The site on this bacterial Cupin 2 conserved barrel domain-containing protein posed a mixed chemical problem. Its strands exposed small hydrophobic side chains, while the adjoining loops presented prolines, a tryptophan and acidic residues. A binder had to cover the nonpolar surface while accommodating the polar groups around it.

Target sequence: MSSFATRKLPDHPDVAAPDGSDVRILVGTERGNMAHFSLASGKTSKAIMHRTVDEVWYCVGGSGEMWRKDGEGEQVVELLEGTSLTIPVGTHFQFRAGSEGLQAVGVTMPPWPGEDEAVFVEGVW

Starting minibinder, 63 residues: SAEEDQDKAERILEEIWREHGGEDARRALERLRELRREGDEEKTQFVIFYAHFLAQKYGVPLN

The predicted pose of the binder on its target:
């Protein structure tokens, strides 16, 4: 098996994420894994937190909003093409797509570890 | 269909276990079978998601 991995963005999602977004799983290493997330126009994700991984996002298309809450506070930010943000472990978060949908890439660090990683929490939308 | 997605996930996990000896795939397969017997569709989706991640991790093609 090659030590390098390359994947072109597939035309169709592979699977739904726990939060309800459509996911294309891309590439990763032992230290992190990248996926592409899309949420259809007007849809709202389930609110979740991660038990063990950090995640960073880069929005690649569409628009939306991201709510994030931790022990220090909470905020809502606009998601536009080019927006980047963090979702540290334990952060409660929920996102929703604007009228044109929302597409982002995300990296979890370390890679997604199992079926119990996402925990449903109470959202705001 | 939900049944088709669950069957596919089992095949993925079985292939990973058989070909790579992945303990993570074996545990996920046992968990998926348990959840299917219980009829817990929401939790089976979590395992299906994880199975696709494991397919990428082990380089197993998605069909």
């Amino acid at each position: 098996m090659s030590s390098f991995a390359t994947r072109k963005l597939p035309d169709h999602p592979d699977v739904a994420a726990p939060d309800g977004s459509d996911v294309r799983i891309l590439v990763g290493t032992e230290r992190g894994n990248m996926a592409h997330f899309s949420l259809a126009s007007g849809k709202t994700s389930k609110a979740i937190m991660h038990r063990t991984v950090d995640e960073v996002w880069y929005c690649v298309g569409g628009s939306g909003e991201m709510w994030r809450k931790d022990g220090e506070g909470e905020q809502v930010v606009e998601l536009l093409e080019g927006t980047s943000l963090t979702i540290p472990v334990g952060t409660h978060f929920q996102f929703r797509a604007g009228s044109e949908g929302l597409q982002a890439v995300g990296v979890t660090m370390p890679p997604w570890p199992g079926e119990d990683e996402a925990v449903f929490v109470e959202g705001v939308w | 269909s939900a049944e088709e997605d669950q069957d596919k996930a089992e095949r993925i996990l079985e292939e990973i276990w058989r070909e790579h000896g992945g303990e993570d795939a074996r545990r996920a397969l046992e968990r998926l079978r348990e959840l299917r017997r219980e009829g817990d569709e929401e939790k089976t989706q979590f395992v299906i998601f994880y199975a696709h991640f494991l397919a990428q991790k082990y380089g197993v093609p998605l069909n």

Every structure and binding outcome described here was predicted by computation, and none was measured.

The starting binder engaged mainly through helix 3. Its F49 and F53 lay on the target's strands and W112, while its F46 and V47, along with R31 from helix 2, gathered around target E115. Each mutant was compared with the parent, meaning the best design up to that point.

## Glutamate at 49

F49E decreased predicted affinity. In the parent, this helix 3 phenylalanine nestled among target V15, A17, P18, V23 and W112, whereas the mutant could not be placed reliably. A carboxylate was presumably a poor replacement for a ring in such nonpolar surroundings.

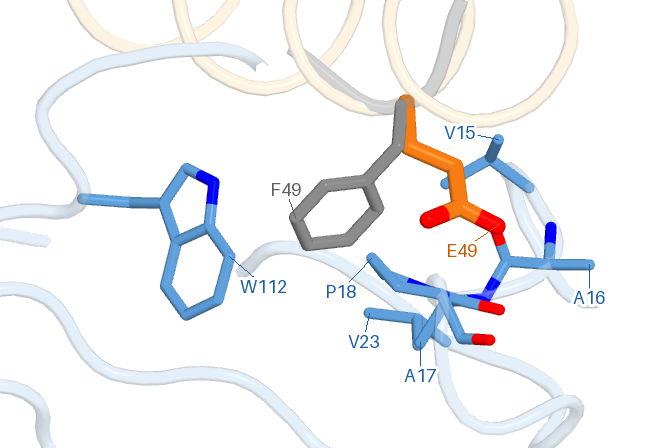
F49E laid onto the parent's pose, with the old side chain gray, the new one orange, and target V15, A16, A17, P18, V23 and W112 blue. These views use one predicted model apiece and draw its polar contacts as dashes; some don't hold up in repeat predictions, and the text doesn't count them.

## Tyrosine at 20

The H20Y mutant scored about level with the parent and was not kept. Neither residue at this helix 1 position touched the target consistently. Elsewhere, binder Y50 gained a contact with target E115, to no evident benefit.

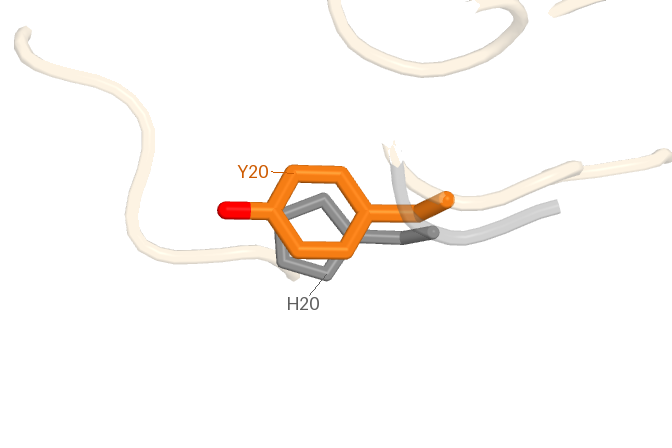
H20Y, with no target residue close enough to be drawn.

## Isoleucine at 58

With Y58I, the design scored below the parent. The tyrosine, on helix 3, had only grazed target M1, yet its replacement left the binding pose uncertain. So marginal a contact did not explain the loss, though the ring may have supported the binder's own fold.

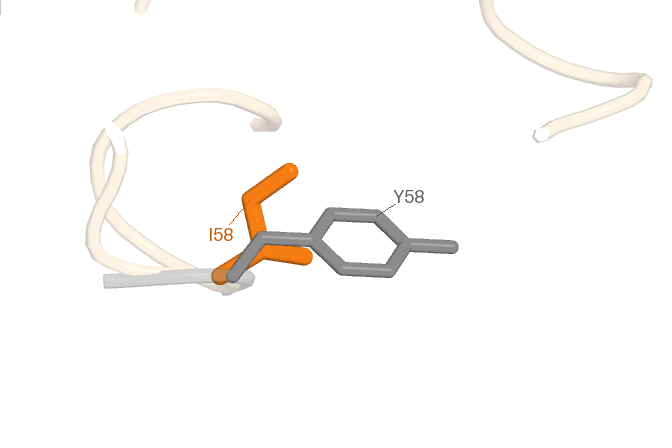
Y58I, shown without target residues because none lay near enough.

## Arginine at 52

Predicted affinity decreased sharply with H52R. The histidine had rested against target strand residues D14 and V15, and no dependable pose emerged with arginine. A positive charge might look attractive beside an aspartate, but this spot on helix 3 probably suited a compact ring better than a long, flexible chain.

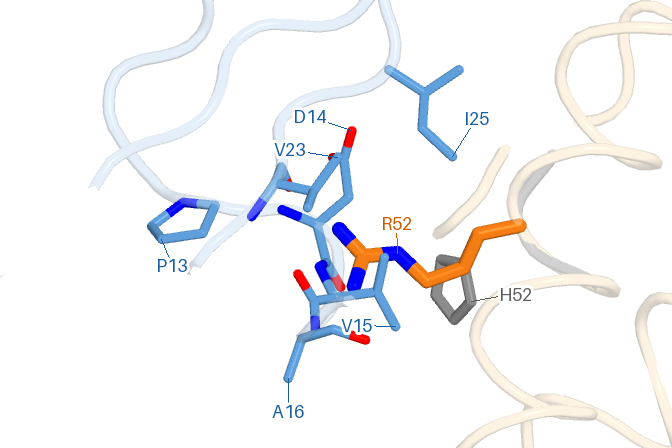
H52R laid onto the parent's pose, beside target P13, D14, V15, A16, V23 and I25.

## Alanine at 49

F49A scored far below the parent. A methyl group could hardly span the surface that phenylalanine had covered between target V15, P18 and W112, and the mutant found no convincing placement. Since alanine introduced no charge, losing the ring's bulk appeared sufficient to do the damage.

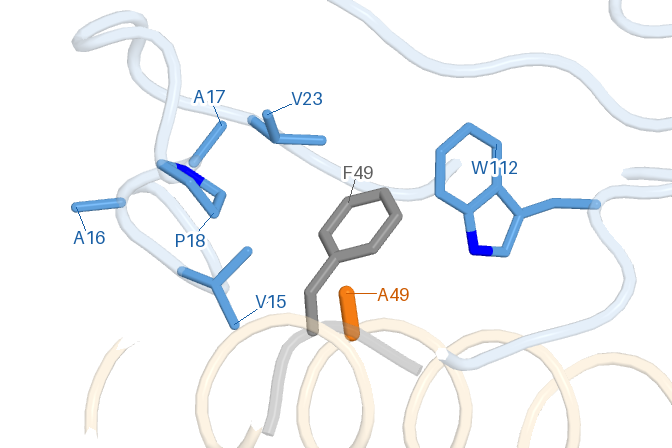
F49A among target V15, A16, A17, P18, V23 and W112.

## Alanine at 16

I16A increased predicted affinity, and this mutant became the parent. The position, in helix 1, made no persistent target contact before or after, so the interface offered no explanation. Alanine favors helices more than isoleucine does, which made an effect on the binder's fold plausible.

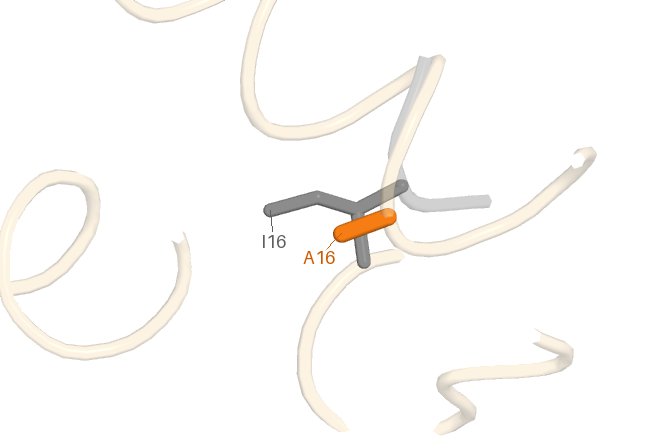
I16A, with no target residue within drawing distance.

## Lysine at 46

The F46K mutant scored above the parent and was carried forward. Like the phenylalanine, the lysine reached from helix 3 to target P18, E115 and F120, but it also hydrogen-bonded to the backbone of target A118. Its aliphatic stem apparently preserved the packing while its positive tip suited the acidic loop. Meanwhile, binder R31 picked up contact with target E115, and binder Q56 lost its hydrogen bond to target N33.

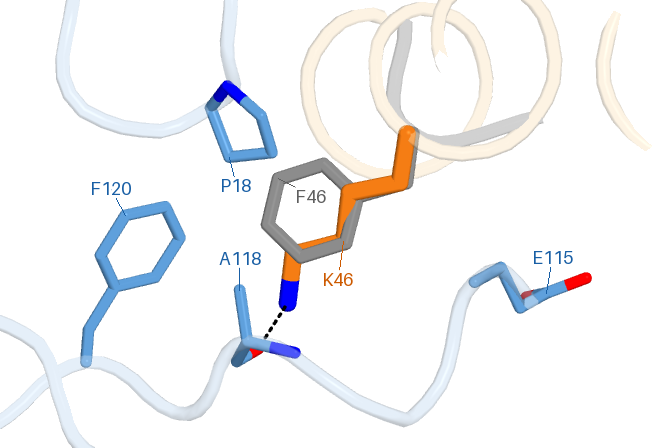
F46K beside target P18, E115, A118 and F120.

## Arginine at 46

K46R brought a further increase in predicted affinity and was retained. Arginine gave up packing against target P18 and F120, stayed against E115, and hydrogen-bonded to the backbones of both E115 and A118. The likely advantage was the guanidinium group, whose spread of donors can bridge separate carbonyls. Binder Y50 also gained contact with target W112, as did binder F53 with target A35.

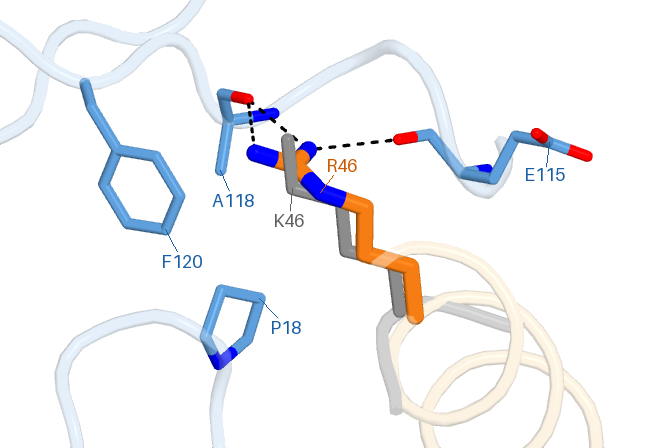
K46R with target P18, E115, A118 and F120.

## Valine at 53

F53V left predicted affinity essentially unchanged, so the parent kept phenylalanine. Valine held on to target I25 and W112 but no longer reached N33 or A35. Nearby on helix 3, binder F49 gained contact with target I25 as binder H52 lost it. Hydrophobic cover of I25 and W112 seemed to be most of what this position supplied.

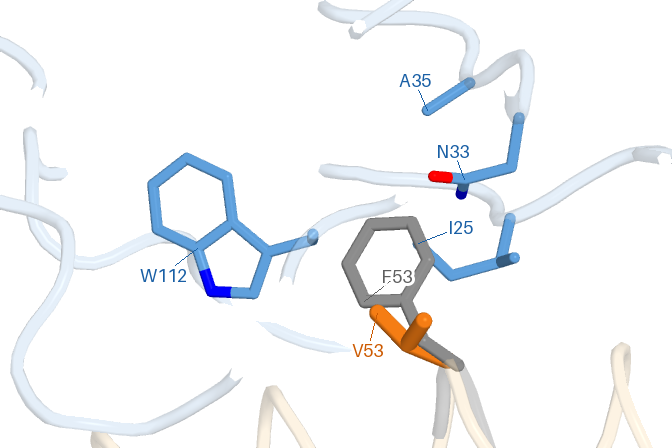
F53V facing target I25, N33, A35 and W112.

## Histidine at 56

Q56H scored below the parent. Glutamine, late in helix 3, had lain across target I25 and V27; histidine kept I25 but left V27, instead touching and hydrogen-bonding to target R7. Binder Y50, H52 and F53 lost their respective contacts with target W112, I25 and A35, suggesting that the new bond did not repay the lost packing.

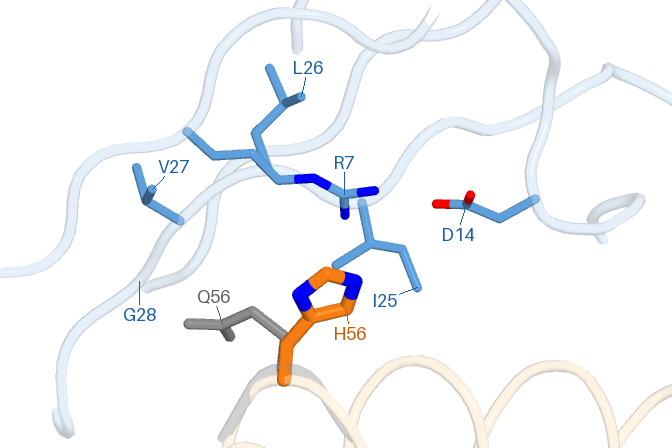
Q56H near target R7, D14, I25, L26, V27 and G28.

## Glutamate at 46

R46E produced a large decrease in predicted affinity. Glutamate still touched target E115, but traded arginine's backbone hydrogen bonds for one to the backbone of target D116, close to that residue's own negative charge. Repulsion and the lost bonds probably both contributed. A new salt bridge from binder K43 to target D116 did not rescue the mutant, and binder Y50, H52 and F53 each lost some packing.

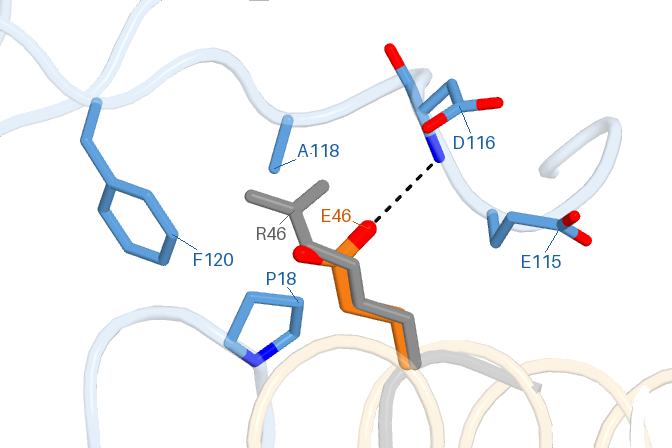
R46E alongside target P18, E115, D116, A118 and F120.

## Threonine at 49

The F49T mutant fell far below the parent. Phenylalanine had covered target V15 through P18, plus V23 and W112, and with threonine the complex could not be modelled with confidence. Taken with glutamate and alanine, this pointed to a need for a large nonpolar side chain.

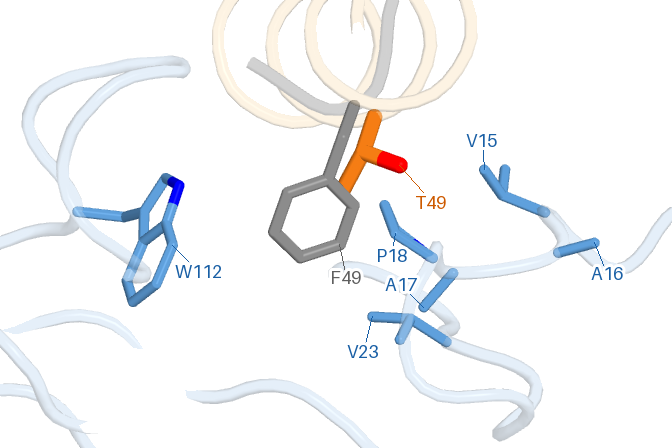
F49T against target V15, A16, A17, P18, V23 and W112.

## Tyrosine at 47

Predicted affinity decreased steeply with V47Y. The tyrosine kept valine's contact from helix 3 to target E115 and even added a hydrogen bond to it. However, binder R31 lost both its packing and its salt bridge with E115, and binder H52 lost touch with target I25. The bulky ring may have displaced a better partner for the glutamate.

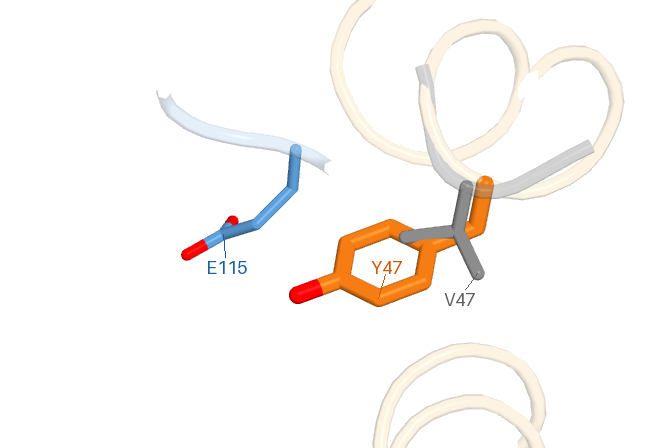
V47Y next to target E115.

## Tryptophan at 42

E42W scored far below the parent. Tryptophan, early in helix 3, retained the contact with target F120 and added one with the target's K46, while binder H52 and F53 slipped off target I25 and A35. The glutamate had formed a salt bridge with that lysine in the starting design, though not in this parent, so lost charge complementarity was only one possibility; the added bulk may also have shifted the helix.

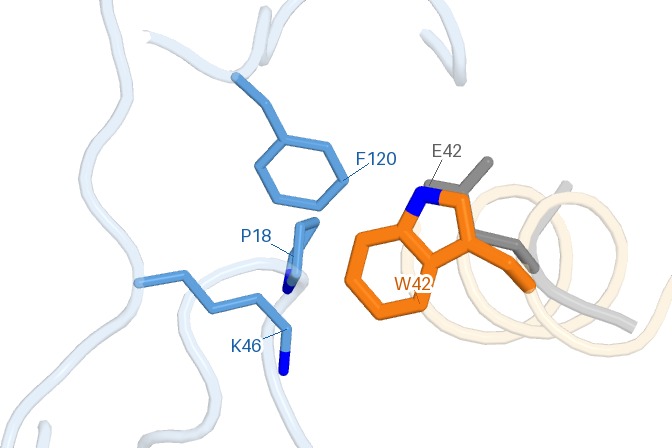
E42W with the target's P18, K46 and F120.

## Phenylalanine at 62

L62F made no appreciable difference to predicted affinity and was set aside. From the binder's terminal loop, leucine had touched target D14, and phenylalanine extended this to R7 and I25. Extra coverage at this edge apparently counted for little.

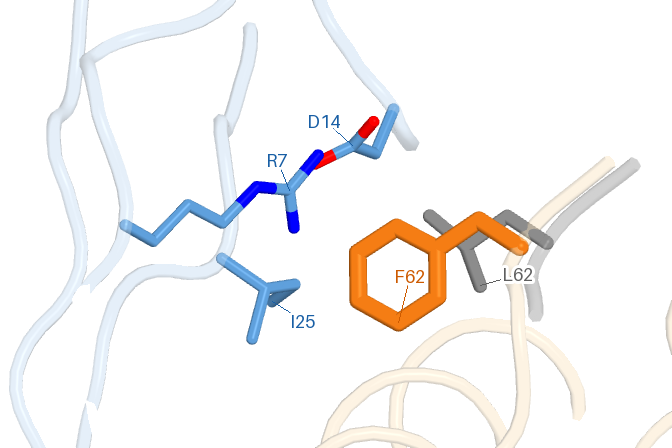
L62F near target R7, D14 and I25.

## Leucine at 56

Q56L scored above the parent and replaced it. Leucine met the same target residues as glutamine, I25 and V27, and probably matched them better because it placed no polar group against their hydrocarbon. That reading also fitted the poorer result with histidine. Binder H52 gained a hydrogen bond to the backbone of target D14 and binder L62 reached target I25, although binder Y50 lost contact with target W112.

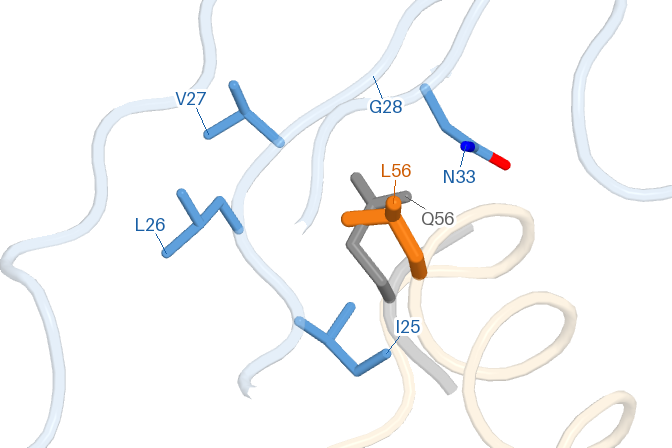
Q56L beside target I25, L26, V27, G28 and N33.

## Phenylalanine at 46

R46F, which restored the starting residue, decreased predicted affinity. The ring lay against target P18, E115, A118 and F120 but could not make arginine's backbone hydrogen bonds. As in the earlier substitutions here, a positively charged donor seemed more valuable than broad packing.

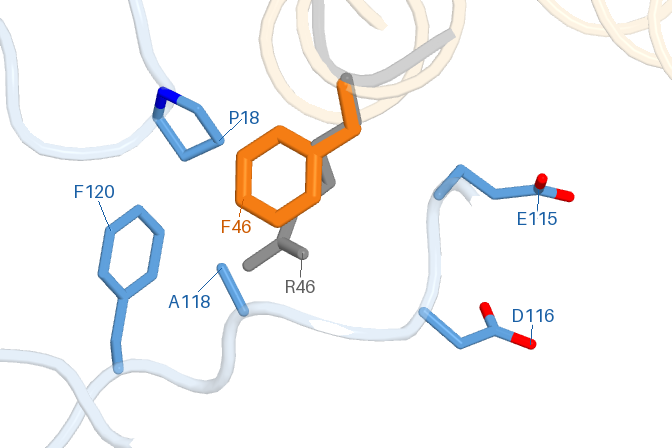
R46F among target P18, E115, D116, A118 and F120.

## What the target wanted

The best design carried I16A/F46R/Q56L relative to the start. It scored far above the starting binder, and its interface was predicted with confidence.

Final sequence: SAEEDQDKAERILEEAWREHGGEDARRALERLRELRREGDEEKTQRVIFYAHFLALKYGVPLN

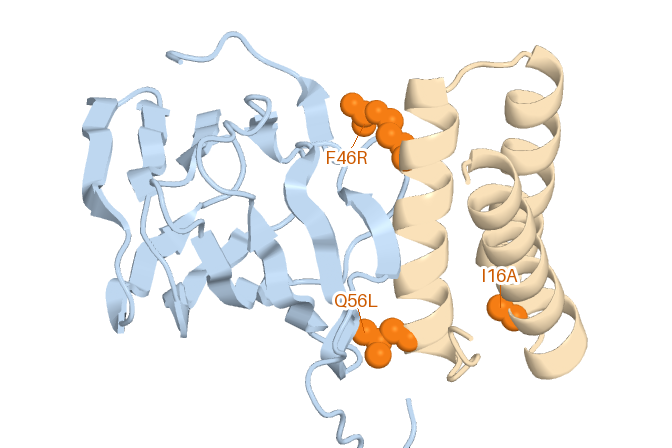
The whole final complex, with the target pale blue, the binder pale orange and the side chains that differ from the start as orange spheres.

The predictions favored a helix that laid nonpolar side chains on the target's strands and offered positive charge to its acidic loop. On the strands, that meant a large hydrophobic ring at binder position 49, histidine at 52 beside target D14 and V15, and leucine at 56 over target I25 and V27. At the loop, binder position 46 did best with arginine, followed by lysine, donating hydrogen bonds to the target backbone. A small residue at 47 appeared to leave room for binder R31 to pair with target E115. Binder Q45 and Y50 hydrogen-bonded to the backbones of target A16 and P113, but neither was varied.

Binder positions 53 and 62 each tolerated the hydrophobic alternative tried, and away from the interface the predictions preferred alanine at 16 and tyrosine at 58. They argued against small or charged residues at 49, an acid at 46, arginine at 52, histidine at 56 and bulky aromatics at 42 or 47, even where the substitution added a contact of its own.